# Nanobody edits against molybdopterin synthase sulfur carrier subunit

The target is the molybdopterin synthase sulfur carrier subunit from Actinomycetota.

Target sequence: MRVAAAALWVDMAVDGIGLLTGRPAGFDREVSPYTGPMAVLRLFASVRVAAGTGKLNIPGNTVGDVLTAASHKFGDEYAGVAANCRVWLNGESADPADAVTDDDEVALLPPVSGG

Starting nanobody, numbered sequentially along the chain: QVQLQESGGGLVQAGGSLRLSCAASGRTFSTLSLGWYRQAPGKEREFVATIRRHGITEYADSVKGRFTISRDNAKNTVYLQMNSLKPEDTAVYYCAAYRLVISDDGGGLIPKHAYWGQGTQVTVSS

Computed backbone of the complex, before any changes:
Amino acid sequence: MRVAAAALWVDMAVDGIGLLTGRPAGFDREVSPYTGPMAVLRLFASVRVAAGTGKLNIPGNTVGDVLTAASHKFGDEYAGVAANCRVWLNGESADPADAVTDDDEVALLPPVSGG
Amino acid sequence: QVQLQESGGGLVQAGGSLRLSCAASGRTFSTLSLGWYRQAPGKEREFVATIRRHGITEYADSVKGRFTISRDNAKNTVYLQMNSLKPEDTAVYYCAAYRLVISDDGGGLIPKHAYWGQGTQVTVSS
């Protein structure tokens, strides 16, 4: 599976304010610029801690694409925490197949029992 | 960008019915919450009805049982069926499209990024 990762989305601002993250080790070449939607990803509690940020723009045509892109960006520790989260799209429960448009909010909400 | 245009307003006698429509152009409504608001002369704009992305509806108490909001994502359109109209319903009616986002503390939902229509006049004569 190939992540649609335009070089610009890694360096683009969270919520319009800059929050820069580095590329994972092992990427050797620039991918084509992404032209599809950019969602706002919101991360809370333990998944926020695992990512090191609570909000960022991230590419994807579906909720599933957004979740996959985030796991590739933040790595395996984040992905393990994220797998236990509830996923919302624009304030309502979401499925991975749900479509995403620009500025839609995808949110990860960890279970209340964890810290 | 979303652009919204209301239609279906007009003059009607008390007890009558009207159906308002609001069509979007540009991007689709499908991920958005939709709503109707109204403003009578000399009053603040007030909430009338909303329909969420998955179809959950909410109404102002003053219109419950008389008004019905619905959406047709294929036509990119939201509707307000207004029955049993009263002179107090006289206002300019505005449609709105917006997102619900989780508050920073995780405890609530906040409407964000609202798009507004130009409004359509509804006048209910006694």
């Amino acid at each position: 599976m190939r992540v649609a990762a335009a070089a610009l989305w890694v360096d683009m601002a969270v919520d319009g304010i800059g929050l820069l993250t580095g590329r994972p080790a092992g990427f050797d070449r620039e991918v084509s610029p992404y032209t599809g939607p950019m969602a706002v990803l919101r991360l809370f509690a333990s998944v926020r801690v695992a990512a090191g940020t609570g909000k960022l723009n991230i590419p994807g045509n579906t909720v599933g694409d957004v979740l996959t892109a985030a796991s590739h960006k933040f790595g395996d520790e984040y992905a393990g925490v994220a797998a236990n989260c509830r996923v919302w799209l624009n304030g309502e429960s979401a499925d991975p197949a749900d479509a995403v448009t620009d500025d839609d909010e995808v949110a990860l909400l960890p279970p209340v029992s964890g810290g | 960008q979303v652009q919204l245009q209301e239609s279906g307003g007009g003059l009607v006698q008390a007890g009558g019915s009207l159906r308002l429509s609001c069509a979007a152009s540009g991007r689709t409504f499908s991920t958005l919450s939709l709503g109707w608001y109204r403003q009578a002369p000399g009053k603040e704009r007030e909430f009338v009805a909303t329909i969420r992305r998955h179809g959950i509806t909410e109404y102002a108490d003053s219109v419950k049982g008389r008004f019905t909001i619905s959406r047709d994502n294929a036509k990119n359109t939201v509707y307000l069926q207004m029955n049993s109209l009263k002179p107090e319903d006289t206002a300019v009616y505005y449609c709105a499209a917006y997102r619900l986002v989780i508050s920073d503390d995780g405890g609530g939902l906040i409407p964000k990024h609202a798009y507004w229509g130009q409004g359509t006049q509804v006048t209910v004569s006694s």

All structures and outcomes described here are computed predictions, not laboratory measurements.

## Round 1: T to R at position 31, I to P at position 102

With R31 and P102, predicted affinity falls sharply from the starting design, which is the reference until a variant improves on it. In the reference, binder T31 in CDR1 hydrogen bonds to target T101 and D104, and through its backbone to N90. Binder I102 in CDR3 rests against target F44, W88 and L109, while its backbone hydrogen bonds to R42 and E105.

The variant cannot be placed reliably on the target. Proline lacks a backbone NH and arginine is much longer than threonine, so either edit could disrupt these bonds.

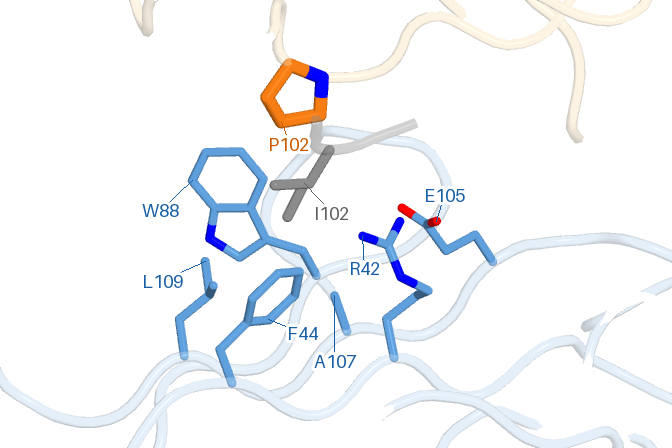
I to P at position 102, overlaid on the reference pose near target F44, W88 and L109, with the old side chain gray, the new one orange and target residues blue. These views use one predicted model apiece and draw its polar contacts as dashes; the text follows the consensus of the predictions, so the two can differ.

## Round 2: I to R at position 102

Arginine at 102 alone is predicted to bind much more weakly. No dependable binding arrangement emerges, but the old contacts suggest a reason: target F44, W88 and L109 form a hydrophobic patch, where burying a charge would be costly.

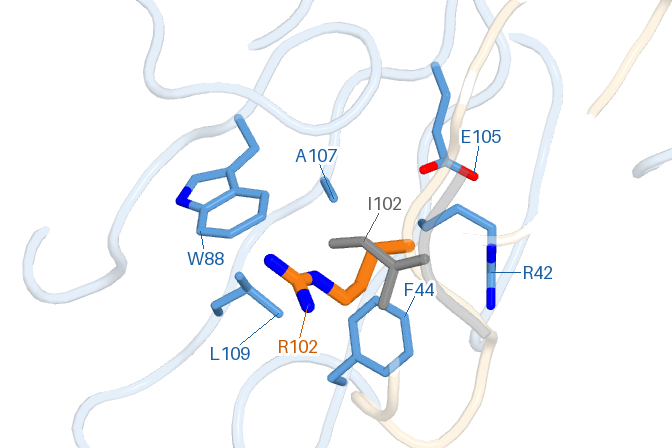
I to R at position 102, overlaid on the reference pose among target R42, F44, W88 and L109.

## Round 3: R to L at position 53, R to Y at position 99, L to G at position 100

The calculation strongly disfavors these three edits. In the reference, binder R53 in CDR2 forms salt bridges with target E92 and D98, and binder R99 in CDR3 forms one with target D104. Binder L100 shares a backbone hydrogen bond with target G91.

The variant's contacts are uncertain. It removes two positive charges facing an acidic surface and may loosen CDR3 with glycine, but these effects cannot be separated.

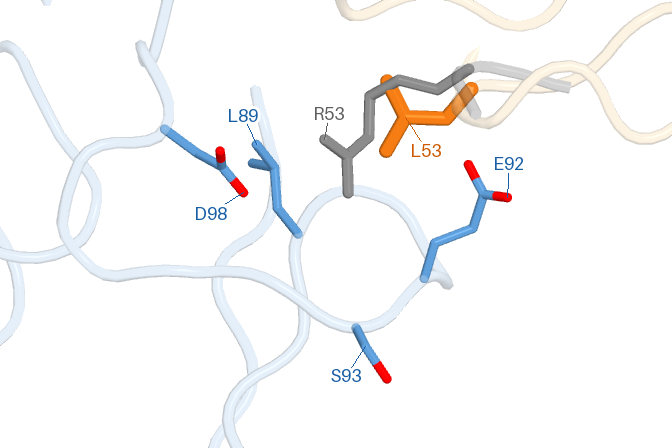
R to L at position 53, overlaid on the reference pose beside target L89, E92, S93 and D98.

## Round 4: L to H at position 100, I to Q at position 102, S to I at position 103

Together, these CDR3 edits are predicted to destabilize the complex severely, and they leave its geometry unresolved. Binder S103 only grazes target R42 and F44 in the reference, and L100 bonds through its backbone. Polar glutamine at the hydrophobic patch is therefore a plausible cause, though it is not tested alone.

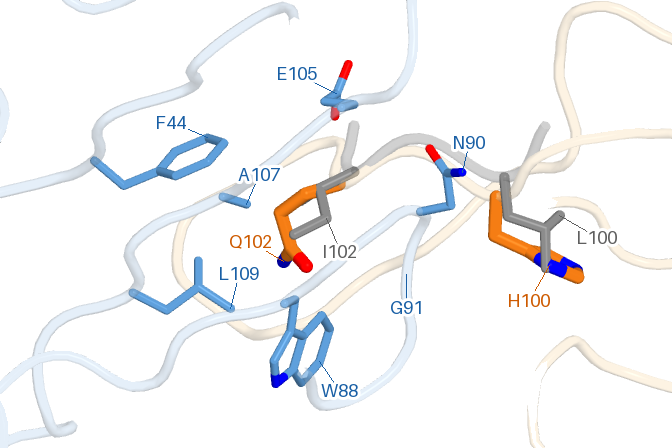
I to Q at position 102 and L to H at position 100, with target F44, W88, G91 and L109.

## Round 5: T to Y at position 31

Predicted affinity falls with tyrosine at 31. Binder Y31 keeps the backbone bond to target N90 but loses threonine's hydrogen bonds to target T101 and D104, along with its packing against the latter.

The losses spread: binder R53 gives up bonds to the backbone of target L89 and E92, and binder R99 its bond to the backbone of target D102. The ring may be too bulky to let the neighboring loops sit closely.

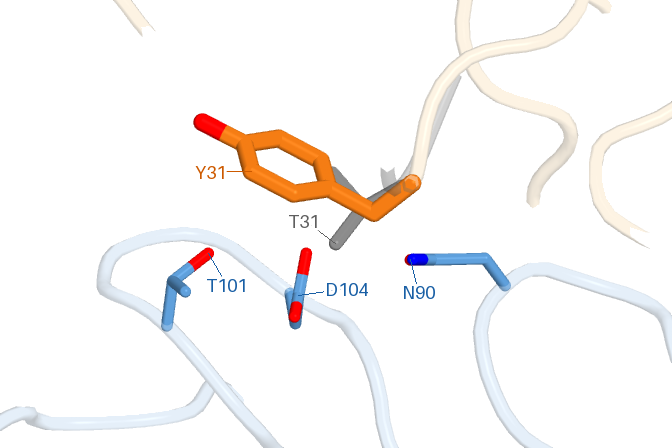
T to Y at position 31, with the old binder overlaid on the new pose near target N90, T101 and D104.

## Round 6: R to G at position 53, L to Q at position 100

The variant with G53 and Q100 is predicted to bind more weakly. Besides making salt bridges, binder R53 hydrogen bonds to the backbone of target L89, E92 and S93. Glycine has no side chain to do either job. That may explain the loss, but the new contacts are unknown and Q100 could also contribute.

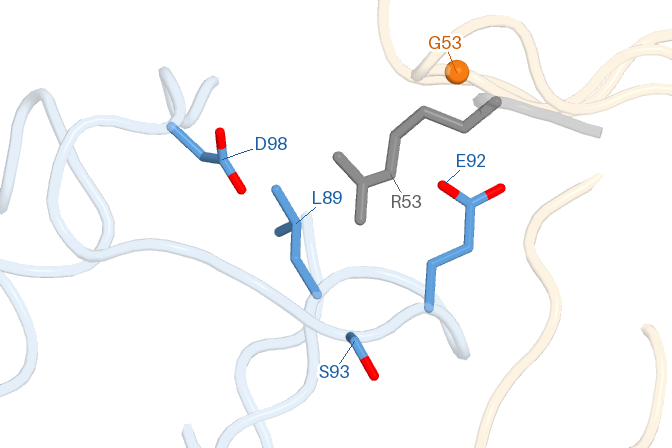
R to G at position 53, beside target L89, E92, S93 and D98.

## Round 7: T to A at position 31, R to Y at position 99, L to I at position 100

This combination is heavily disfavored by the calculation, which finds no convincing fit for it. Alanine lacks the hydroxyl that binder T31 offers target T101 and D104, and tyrosine lacks the charge that binder R99 pairs with that same aspartate. Two attachments to one target loop are probably weakened at once, while the effect of I100 is unclear.

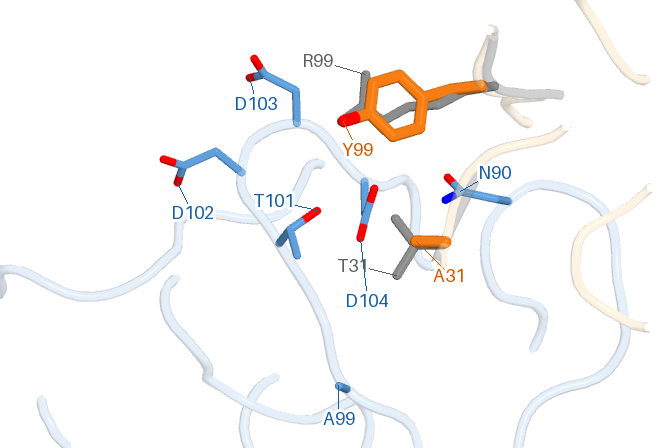
R to Y at position 99 and T to A at position 31, overlaid on the reference pose near target N90 and T101 through D104.

## Round 8: R to N at position 99, S to T at position 103, D to S at position 104

Predicted affinity falls steeply with N99, T103 and S104. The edits remove the binder's half of two salt bridges: binder R99 with target D104, and binder D104 with target R42. Short, neutral side chains are unlikely to replace them, although no trustworthy structure shows what the variant does instead.

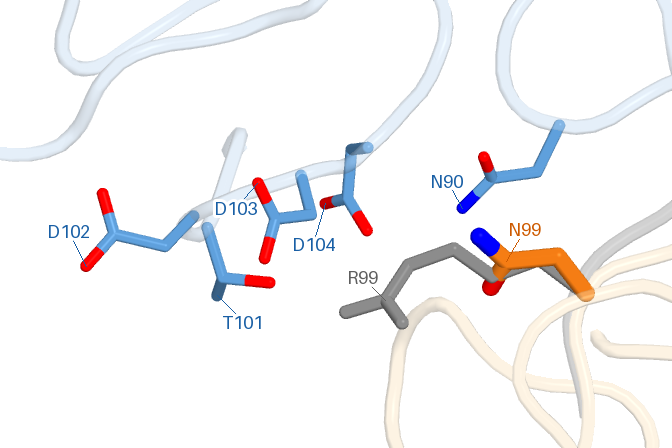
R to N at position 99, overlaid on the reference pose near target N90, D102, D103 and D104.

## Round 9: R to S at position 53

Serine at 53 is enough to make the nanobody bind far more weakly in the prediction, with no settled placement. Being short and uncharged, it probably cannot span target E92, D98 and the nearby backbone as arginine does. The contacts do not explain why the glycine variant in round 6 loses less.

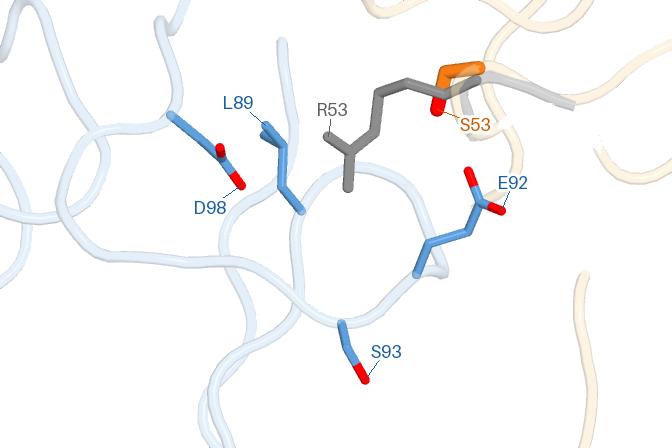
R to S at position 53, overlaid on the reference pose beside target L89, E92, S93 and D98.

## Round 10: R to K at position 27, T to K at position 31

These two CDR1 lysines are predicted to destabilize the complex. In the reference, binder R27 only brushes target T101 and D102, whereas T31 is closely engaged. The variant's placement is uncertain, but the result suggests that a positive charge near acidic residues need not make up for short, well-placed hydrogen bonding groups.

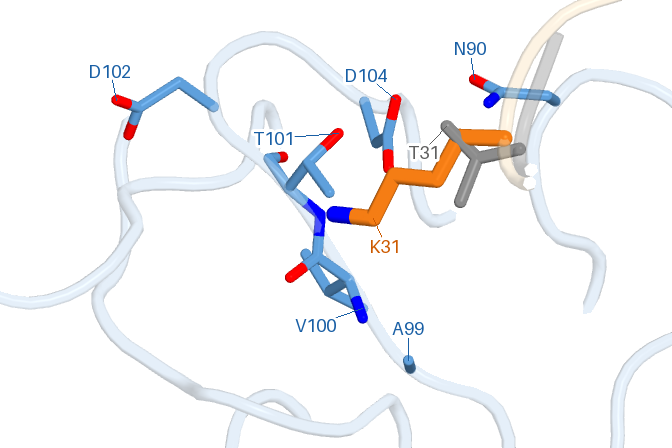
T to K at position 31, overlaid on the reference pose near target N90, T101, D102 and D104.

## Round 11: R to G at position 99

Glycine at 99 alone brings a large fall in predicted affinity. Binder R99 lies against target N90 and D103, bonds to the backbone of D102 and D103, and pairs with target D104. The variant has no reliable pose, presumably because it loses this network and perhaps because CDR3 becomes more flexible.

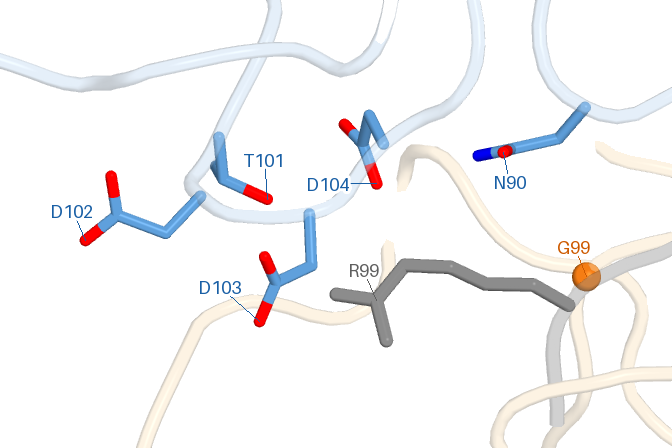
R to G at position 99, with target N90, D102, D103 and D104.

## Round 12: I to D at position 56, L to F at position 100, L to Q at position 109

With D56, F100 and Q109, the nanobody is predicted to bind more tightly and becomes the reference. The pose shifts. Where binder L109 leans on target W88, Q109 instead sits against target G91 and hydrogen bonds to its backbone. Binder F100 keeps the backbone bond to G91, and position 56 goes from glancing contact with target E92 to no consistent contact.

The added hydrogen bond may help, but the gain belongs to the three edits as a set.

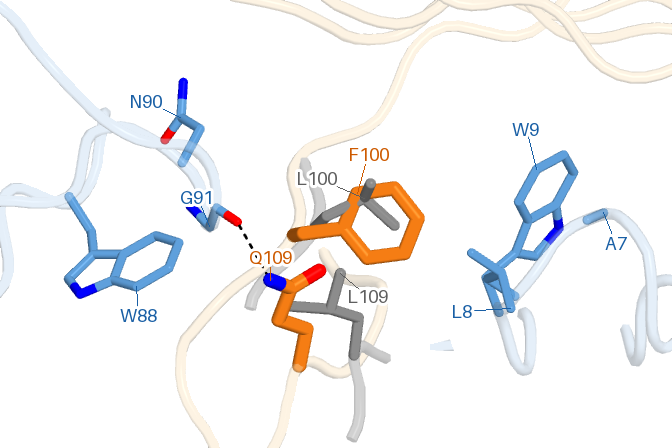
L to F at position 100 and L to Q at position 109, with the old binder overlaid on the new pose near target W9, W88, N90 and G91.

## Round 13: R to S at position 53, E to K at position 58, P to E at position 111

Against the new reference, the calculation strongly disfavors this trio and cannot position it with confidence. Before the edits, binder E58 has no lasting target contact and P111 only skims target L8, while R53 still bridges target E92 and D98. Given round 9, losing that arginine is the likeliest cause.

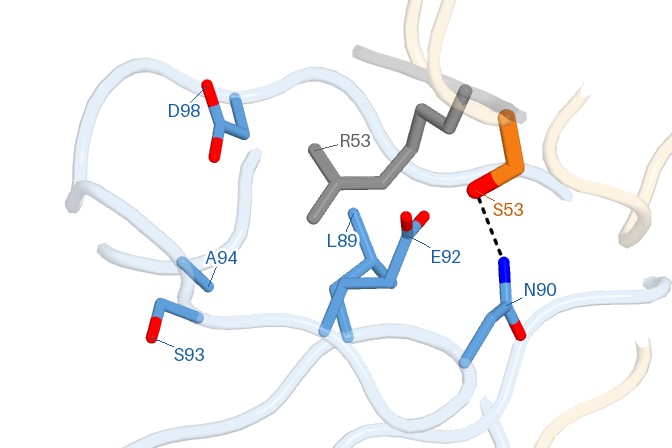
R to S at position 53, with target L89, E92, S93 and D98.

## Round 14: H to G at position 113

Glycine at 113 is predicted to stabilize the complex, and the edit joins the reference. Binder H113 in CDR3 makes no steady contact, whereas G113 lightly touches target M12 and G16 in a shifted pose. Like charges also draw close: binder D56 to target E92, and binder K112 to target K55.

These contacts do not explain the gain. Glycine may simply let the loop settle differently.

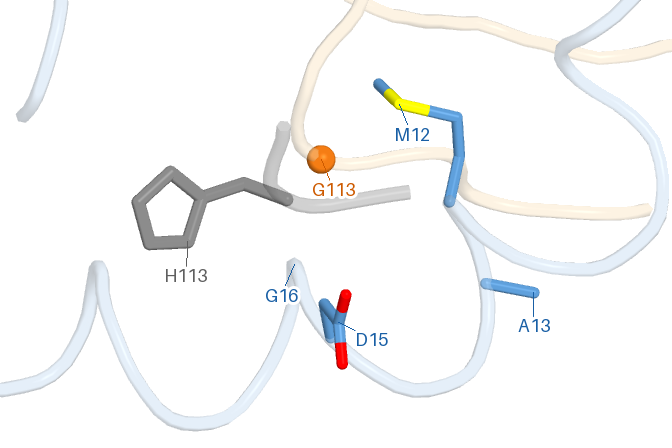
H to G at position 113, near target M12, A13, D15 and G16.

## Round 15: H to L at position 54, I to W at position 102

Predicted affinity rises with L54 and W102, and both are carried forward. Binder L54 keeps histidine's backbone bond and packing with target E92. W102 retains the backbone bonds to target R42 and E105 and covers A107 as well as F44, W88 and L109. Elsewhere, binder E58 now meets target R2, and the backbone of binder S103 bonds to target R42.

Fuller coverage of the hydrophobic patch by a large aromatic ring is a reasonable explanation, although neither edit is tested alone.

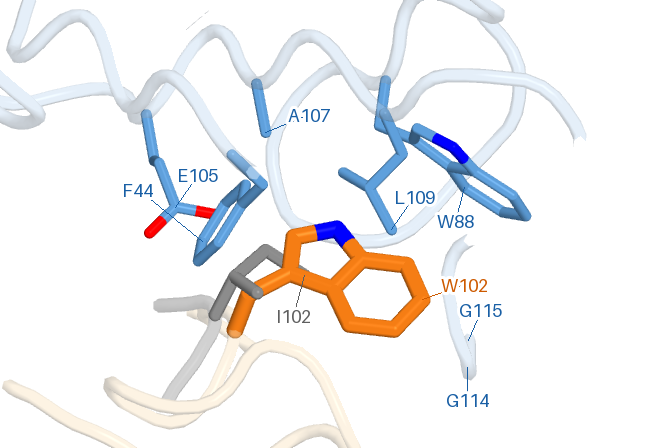
I to W at position 102, among target F44, W88, E105, A107 and L109.

## Round 16: T to H at position 28, R to W at position 53, A to L at position 114

The variant with H28, W53 and L114 is predicted to bind much more weakly, so the reference stands. Binder T28 has only marginal contact with target T101, and A114 has no persistent contact. The new arrangement is uncertain, but tryptophan cannot reproduce the salt bridges from R53 to target E92 and D98, which probably accounts for much of the loss.

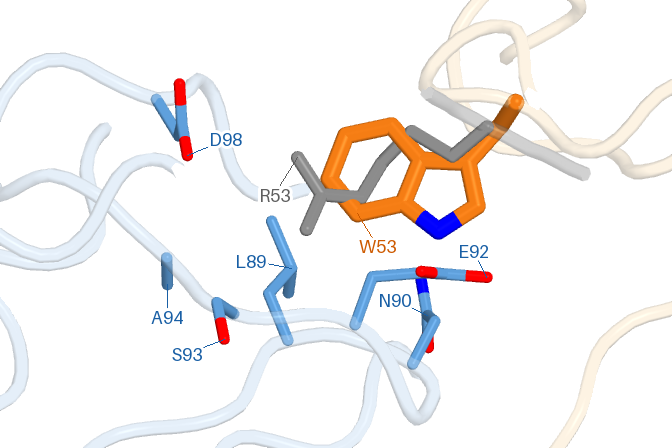
R to W at position 53, beside target L89, E92, S93 and D98.

## The resulting design

The round 15 variant is the best overall, differing from the start by L54, D56, F100, W102, Q109 and G113. It is predicted to bind far more tightly than the starting nanobody, and its interface is modelled with confidence.

Final sequence: QVQLQESGGGLVQAGGSLRLSCAASGRTFSTLSLGWYRQAPGKEREFVATIRRLGDTEYADSVKGRFTISRDNAKNTVYLQMNSLKPEDTAVYYCAAYRFVWSDDGGGQIPKGAYWGQGTQVTVSS

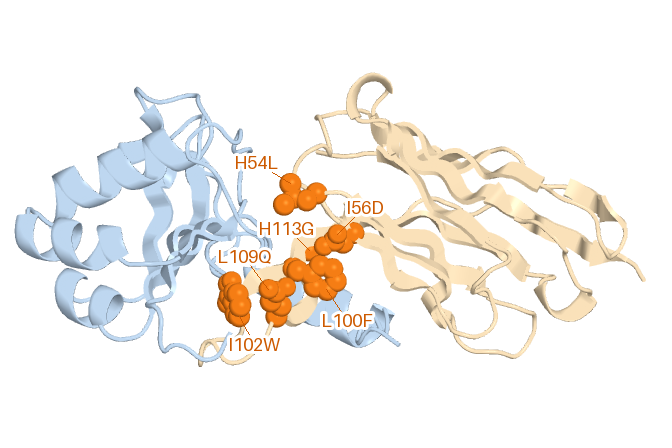
The whole final complex, with the target pale blue, the binder pale orange and side chains that differ from the start as orange spheres.

## What the predictions favor

Along the target's acidic loops, the predictions favor arginine at binder positions 53 and 99, where it combines salt bridges with hydrogen bonds to the target backbone. Position 31 suits a small hydroxyl-bearing side chain, threonine, next to target T101 and D104.

At the hydrophobic patch of target F44, W88, A107 and L109, they favor a bulky nonpolar residue at binder position 102, with its backbone free to bond to target R42 and E105. The best design uses tryptophan there. It also holds target G91 through the F100 backbone and Q109 side chain, and keeps the salt bridge from binder D104 to target R42, although none of these features is tested separately. Glycine at binder position 113 is favored on its own.

The edits to avoid are those that remove either key arginine, put a long or bulky residue at 31, or place a charge at 102. Proline and glutamine at 102 also look unsuitable, though they appear only alongside other edits.